Mutating an antibody Fv against an anti-anti-sigma factor

Target, an anti-anti-sigma factor from Betaproteobacteria: MPVSEKTRDGGKVLCINGGMTIFEAVELREQLSAALTAAPERLAVDLSGVEEIDTAGTQLLIALKRQAAKEGKALEYCLHSAAVLGVIDLLNLAGALGDPVLVASAG

Starting Fv, heavy and light variable domains: VH: EVQLVQSGAEVKKPGESLRISCKGSGYNFTDGEMEWVRQMPGKGLEWMGDIIPEYGVTTYSPSFQGHVTISADKSISTAYLQWSSLKASDTAMYYCARLKYNRYEMDAYWGQGTLVTVSS VL: DIVMTQTPLSLPVTPGEPASISCKSSQSLQYKSNGINMLTWYLQKPGQSPQLLIYWASNRASGVPDRFSGSGSGTDFTLKISRVEAEDVGVYYCQNGKGILYTFGQGTKLEIK

In silico complex, binder last:
């Protein structure tokens, strides 16, 4: 399962582990988009487990933020792996994603 | 069966705007990704950026960020490459290419190319 | 940025003889999660669009003759043609498919001498 769940402060947090590449993108999109639609007001997604990311994964992160805005929901990317931070920095995406850029402590 | 048909050759002057197109047929347009590639006269291939039409989101090579706009219209299975202000250095052949992946294989199909000539 | 270096840049070959083209990347093209090397080979025949030959370093695309083979892993890749035919003339490109920059090699022009 490329997406797992945990509970934080009574809310569901989705954790992405492994790759966010063209190879995982269709399954990730289906799972994350459905979870966002099902969420009543907000969804948190933990990216600290993302080991590899390409343009497909990057575009998916942006697309989910756009979906959340259209549905009137708050989507938060609450932690970022080194791989994700690298893409955000290289493509100058910090403003476009709108979340504080937070590094997972000790890995 | 799978075809990418690009719009015709263009002759433009510096400062003019331009949008060229790439229409896909024979496949599900939202399945896979569309890339744009520049080939300057007598030179090799340069990746410009890509769009996954299902997402409607585009990513660019840093060399092209801010100089071109890539977009797609799913309703007519068409991708676009656009300049707001052409430069003489934009003279080149421009290709679209469709890539599709699954866990077992990859396919790639290329358009015929669109020659853009920008001169005073 | 990933730099893709092809050698040789020009490759004259007698028909019926083998040909070999090297492509080296400045960083590994292999995804650790699935082991796939994201290296693609294209052929651009004179006056034509590029066409897919080899994907994932070693897989022949549909319709590509079995005289074409790809090999390599990580940073070092090779395209081989076991017996060159006249229709094989053109420019061969390798391309990185990993990450966010999909850089092409400089191209190798194969010619019949």

The site spans the target's loop residues T21, I22, F23, E52 and D54 and helical residues including T55, Q59, I62, R66, V87, L90 and L91. Numbering is sequential along each chain, not by an antibody scheme. All structures and outcomes here are computed, not measured. Each candidate is built on and compared with the parent sequence, the best design so far.

1. Next to the parent sequence, the light-chain Y31F variant is predicted to bind far worse. Light-chain Y31 lies in CDR-L1 against target T21, F23 and E52, and with phenylalanine there the complex cannot be modelled reliably. Only a hydroxyl is removed, so that group may help seat the ring beside polar residues, though the starting contacts show no hydrogen bond from it.

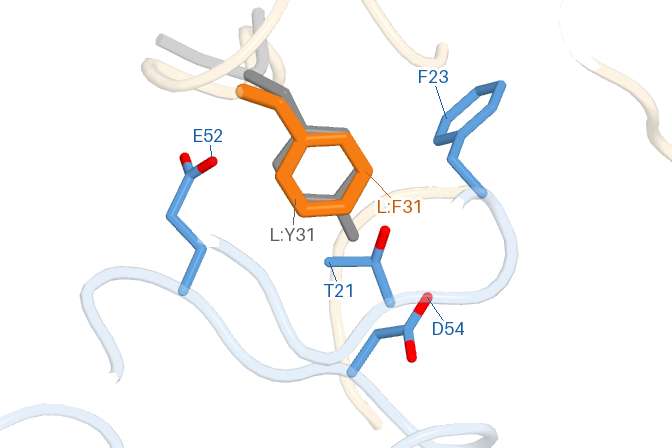
Light-chain Y31F with target T21, F23, E52 and D54; in close-ups the old side chain is gray, the new one orange and the target blue. Here and below, any dashes link polar atoms that lie close in one sampled model; the description keeps to bonds found in a majority of the models.

2. With heavy-chain Y101V and light-chain Y31H, predicted engagement fades sharply. Heavy-chain Y101, in CDR-H3, rests on target I22 in the parent. Both tyrosines give way to smaller residues, and no dependable binding arrangement emerges, so the loss cannot be assigned to either.

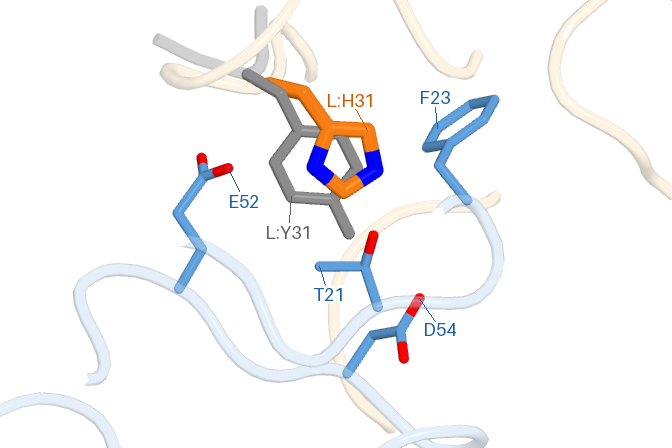
Light-chain Y31H with target T21, F23, E52 and D54.

3. Light-chain Y31K, S33R and M38V give a much looser predicted hold. In the parent, light-chain S33 hydrogen-bonds to target E52 and light-chain M38 touches target F23. Positive charges might seem suited to E52, but the candidate's placement is too uncertain to show any pairing.

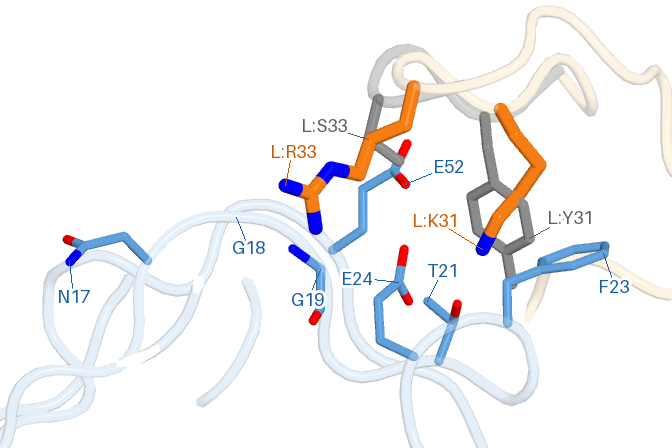
Light-chain Y31K and S33R with target T21, F23, E24 and E52.

4. Against the parent sequence, heavy-chain I51L and T58Q with light-chain Y31R likely lose on binding by a wide margin in the model. Neither heavy-chain position has a steady target contact, which makes the lost tyrosine the natural suspect. The mutations are not separated, however, and no trustworthy complex is found.

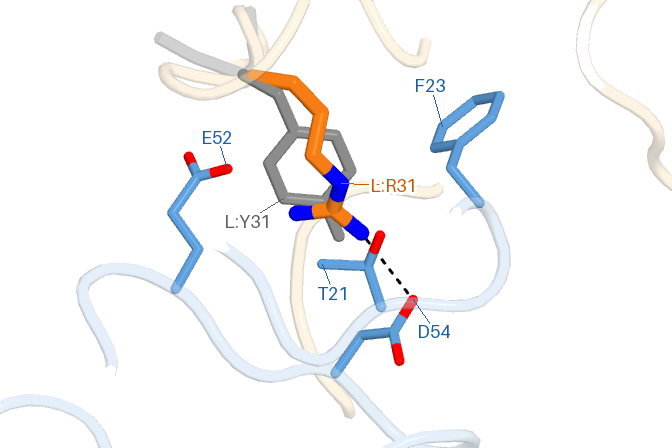
Light-chain Y31R with target T21, F23, E52 and D54.

5. The binder bearing heavy-chain T59E is predicted to engage less tightly than the parent. The CDR-H2 threonine touches target L91; glutamate keeps that contact and also reaches target T55, forming a hydrogen bond. Partly burying a charge beside a leucine plausibly costs more than the bond returns.

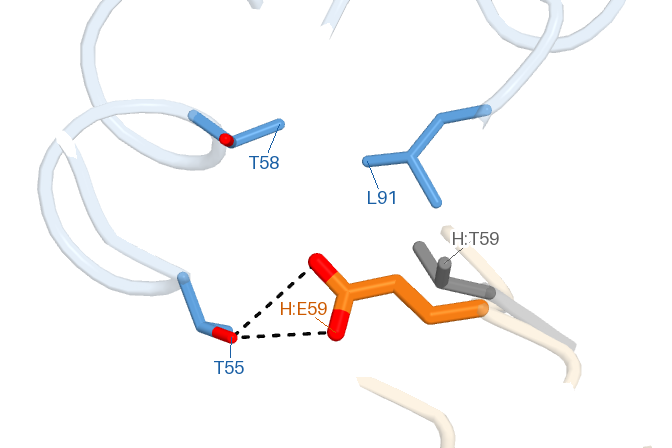
Heavy-chain T59E with target T55, T58 and L91, the old binder overlaid on the new pose.

6. The variant with heavy-chain D50E and I52V and light-chain Y31V is predicted to bind worse. Heavy-chain E50 hydrogen-bonds to target T55, which the aspartate only grazed, and heavy-chain V52 still meets target Q59. Heavy-chain Y55 gains a hydrogen bond to target R29, and light-chain K98 a salt bridge to target E52. However, light-chain V31 reaches only target F23, and light-chain S33 loses its bonds to target E52. The new polar links apparently do not repay the disturbance in CDR-L1.

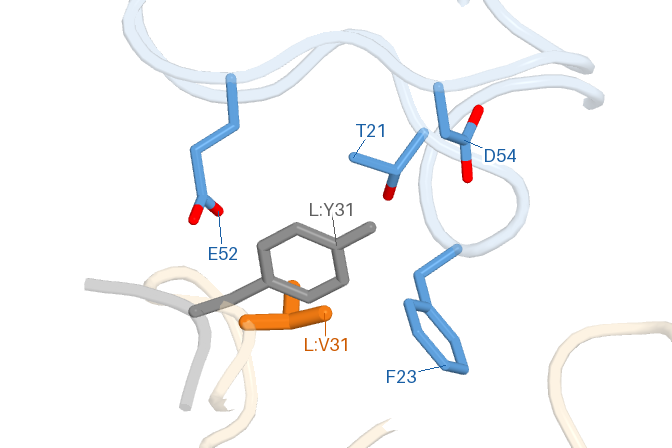
Light-chain Y31V with target T21, F23, E52 and D54.

7. With heavy-chain Y55N and light-chain I100W, modelled engagement falls steeply. In the parent, heavy-chain Y55 lies against target Q59 and A63, and light-chain I100, in CDR-L3, sits among target D54, T55, L90 and L91. Asparagine may cover too little, or tryptophan may crowd its site; without a credible complex, neither idea can be checked.

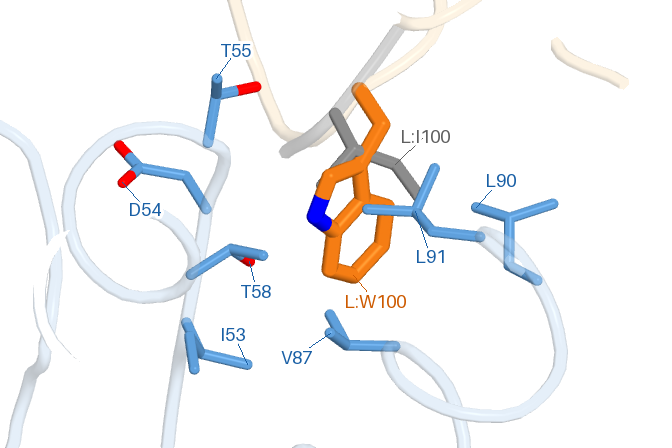
Light-chain I100W with target D54, T55, V87, L90 and L91.

8. Light-chain Y31F, S33E and I100P loosen the predicted hold. Here F31 keeps the tyrosine's contacts, so the hydroxyl is not strictly needed for that placement. Light-chain E33 retains the backbone bond to target E52 but loses serine's other bond and sits near target E24, where like charges probably repel. Light-chain P100 touches target V87, L90 and L91 but leaves D54 and T55.

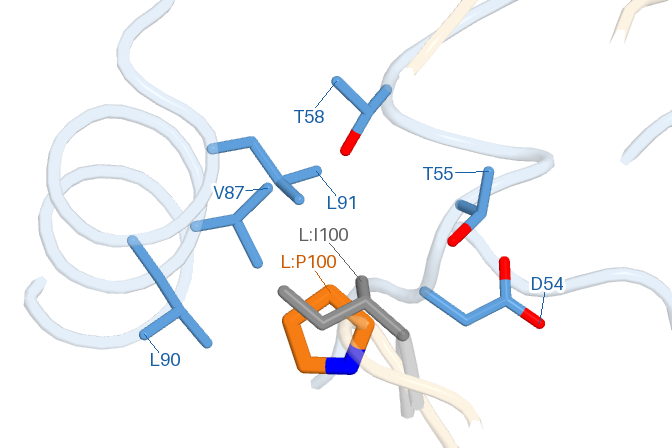
Light-chain I100P with target D54, T55, V87, L90 and L91.

9. Heavy-chain Y101S with light-chain I100L and Y102H likely loses to the parent on computed binding. Heavy-chain S101 still touches target I22, though serine offers little nonpolar surface. Light-chain L100 trades target D54 for V87, and light-chain H102 gives up the tyrosine's packing and hydrogen bond with target T55. Any of these could contribute.

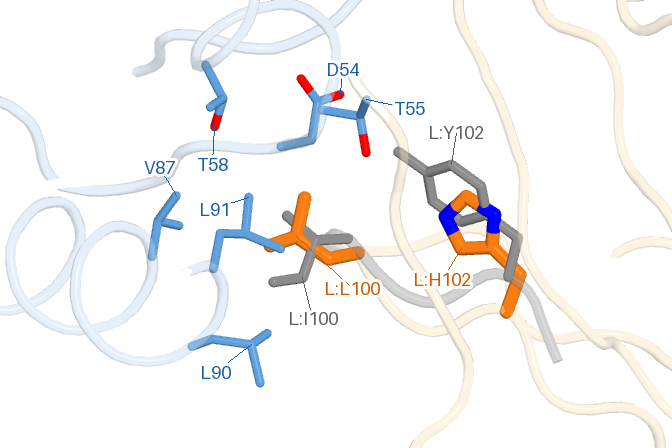
Light-chain I100L and Y102H with target D54, T55, V87, L90 and L91.

10. The binder bearing heavy-chain G56D, Y101F and N102T is predicted to engage more tightly than the parent. Heavy-chain F101 keeps a ring against target I22, a sensible nonpolar match. Heavy-chain position 56 makes no steady contact before or after, and position 102 loses a faint touch on target F23. The contacts do not explain the gain or single out a mutation. All three enter the parent sequence.

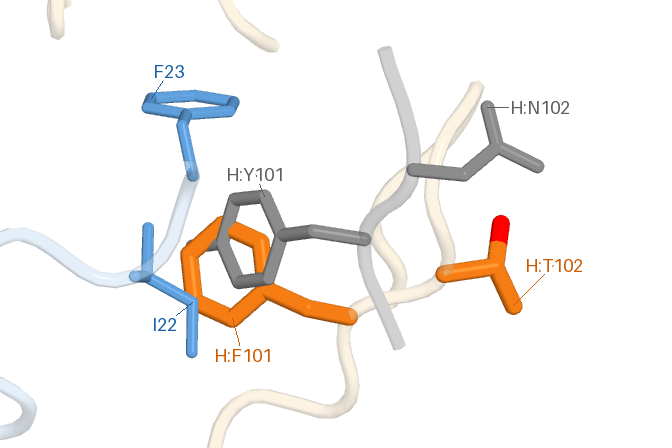
Heavy-chain Y101F and N102T with target I22 and F23.

11. Next to the new parent, heavy-chain V57I with light-chain Y31R and W56M is predicted to bind far worse. Heavy-chain V57 meets target I62 in the parent, while light-chain Y31 and W56 both touch target F23. Removing both rings may strip that phenylalanine of its surroundings, but the model settles on no reliable complex.

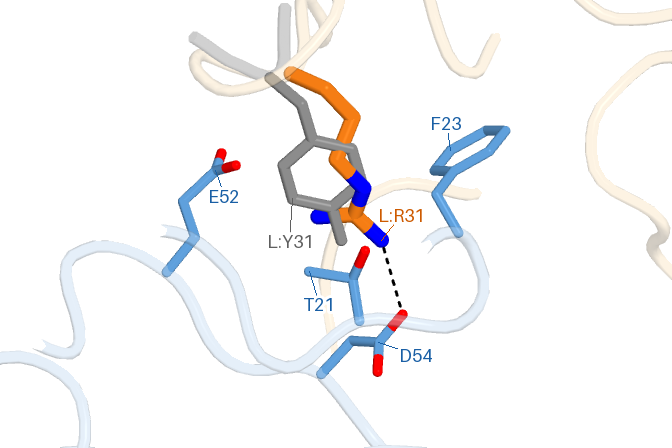
Light-chain Y31R with target T21, F23, E52 and D54.

12. With light-chain N34S and I36V, predicted engagement intensifies. Both smaller CDR-L1 residues still touch target F23, and heavy-chain R103 now joins them, while heavy-chain V57 loses target I62. Trimming this rim may let F23 settle closer to CDR-H3. Both mutations are carried forward.

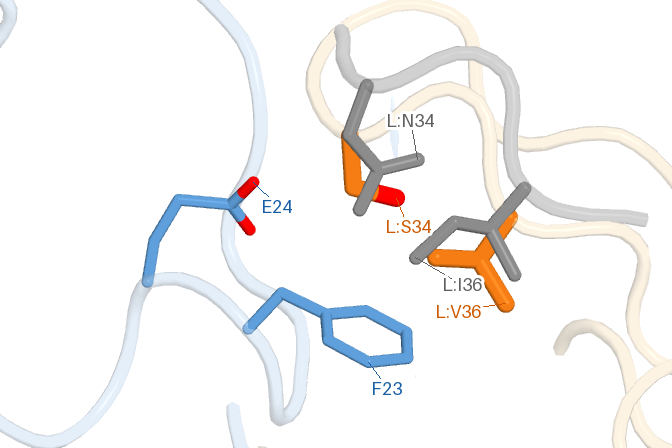
Light-chain N34S and I36V with target F23 and E24.

13. Heavy-chain Y55D with light-chain S33K and I100T makes the predicted hold much looser. Heavy-chain D55 hydrogen-bonds to target Q59 and R66 and forms a salt bridge with R66, but loses the contact with I62 that the tyrosine makes in this parent. Light-chain K33 loses the backbone bond to target E52, and light-chain T100 exchanges target L90 for T55. Hydrogen bonds also appear from light-chain Y31 to target D54 and from light-chain G99 to target T55. The added polar bonds seemingly cannot make up for reduced nonpolar surface and a weaker CDR-L1 attachment.

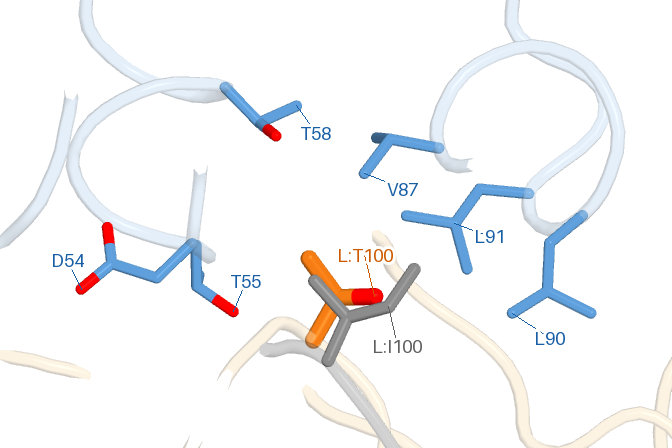
Light-chain I100T with target D54, T55, V87, L90 and L91.

14. Heavy-chain F101N with light-chain Y31S and W56V likely loses heavily on modelled binding. Heavy-chain N101 still touches target I22. Light-chain S31 hydrogen-bonds to target E52 but abandons T21 and F23, and light-chain V56 no longer reaches F23. Losing these rings probably leaves the target's I22 and F23 poorly covered.

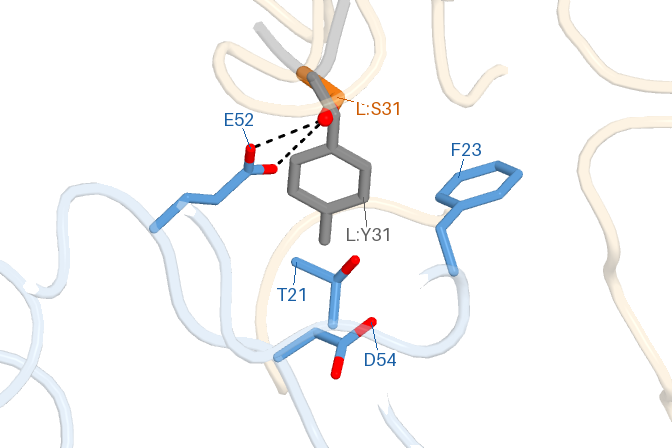
Light-chain Y31S with target T21, F23, E52 and D54.

15. The binder bearing light-chain G97T is predicted to engage more tightly than the parent. This CDR-L3 position has no steady target contact as either residue. Nearby, light-chain I100 gains contact with target T55, while light-chain Y102 loses its hydrogen bond to it. The effect appears indirect, perhaps because threonine restricts a loop that glycine leaves flexible. The mutation is kept.

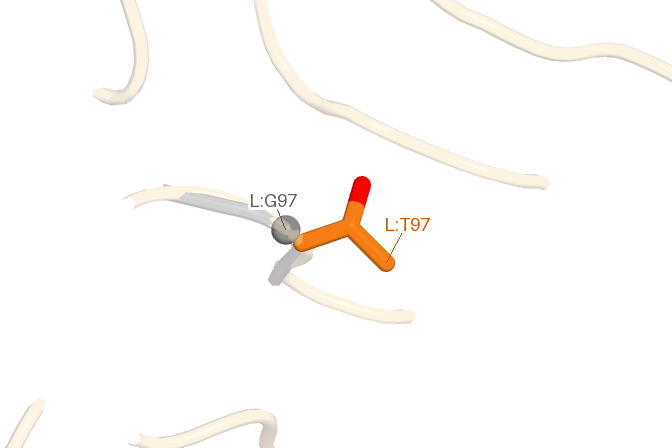
Light-chain G97T, with no target residue close enough to draw.

Candidate 15 is the best overall, with a confidently modelled interface and far better predicted binding than the start. It carries heavy-chain G56D, Y101F and N102T and light-chain N34S, I36V and G97T.

Final sequence: VH: EVQLVQSGAEVKKPGESLRISCKGSGYNFTDGEMEWVRQMPGKGLEWMGDIIPEYDVTTYSPSFQGHVTISADKSISTAYLQWSSLKASDTAMYYCARLKFTRYEMDAYWGQGTLVTVSS VL: DIVMTQTPLSLPVTPGEPASISCKSSQSLQYKSSGVNMLTWYLQKPGQSPQLLIYWASNRASGVPDRFSGSGSGTDFTLKISRVEAEDVGVYYCQNTKGILYTFGQGTKLEIK

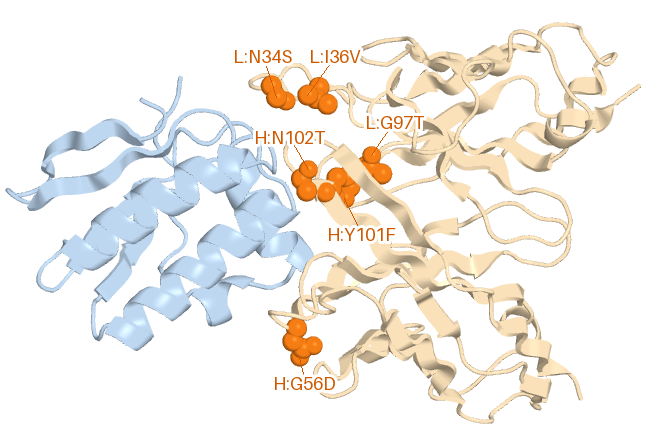
The final complex, target pale blue and binder pale orange, with side chains that differ from the start as orange spheres.

The predictions favor enclosing target F23 with aromatic light-chain Y31 and W56, supported by light-chain M38, small residues at light-chain 34 and 36, and heavy-chain R103. Every candidate replacing light-chain Y31 fares worse, though only phenylalanine is tried alone. Beside this cluster, they favor a ring at heavy-chain 101 for target I22, and backbone bonds from light-chain K32 and S33 to target E52.

On the helices, the favored design sets nonpolar light-chain I100 against target T55, V87, L90 and L91, with uncharged heavy-chain V57 and T59 alongside. Heavy-chain Y55 covers target Q59, I62, A63 and R66, and heavy-chain E54 pairs with R66. Threonine is preferred to glycine at light-chain 97, behind the contacts. The predictions argue against glutamate at heavy-chain 59 and, less directly, against charges at light-chain 33 or trading rings and nonpolar packing for extra polar bonds.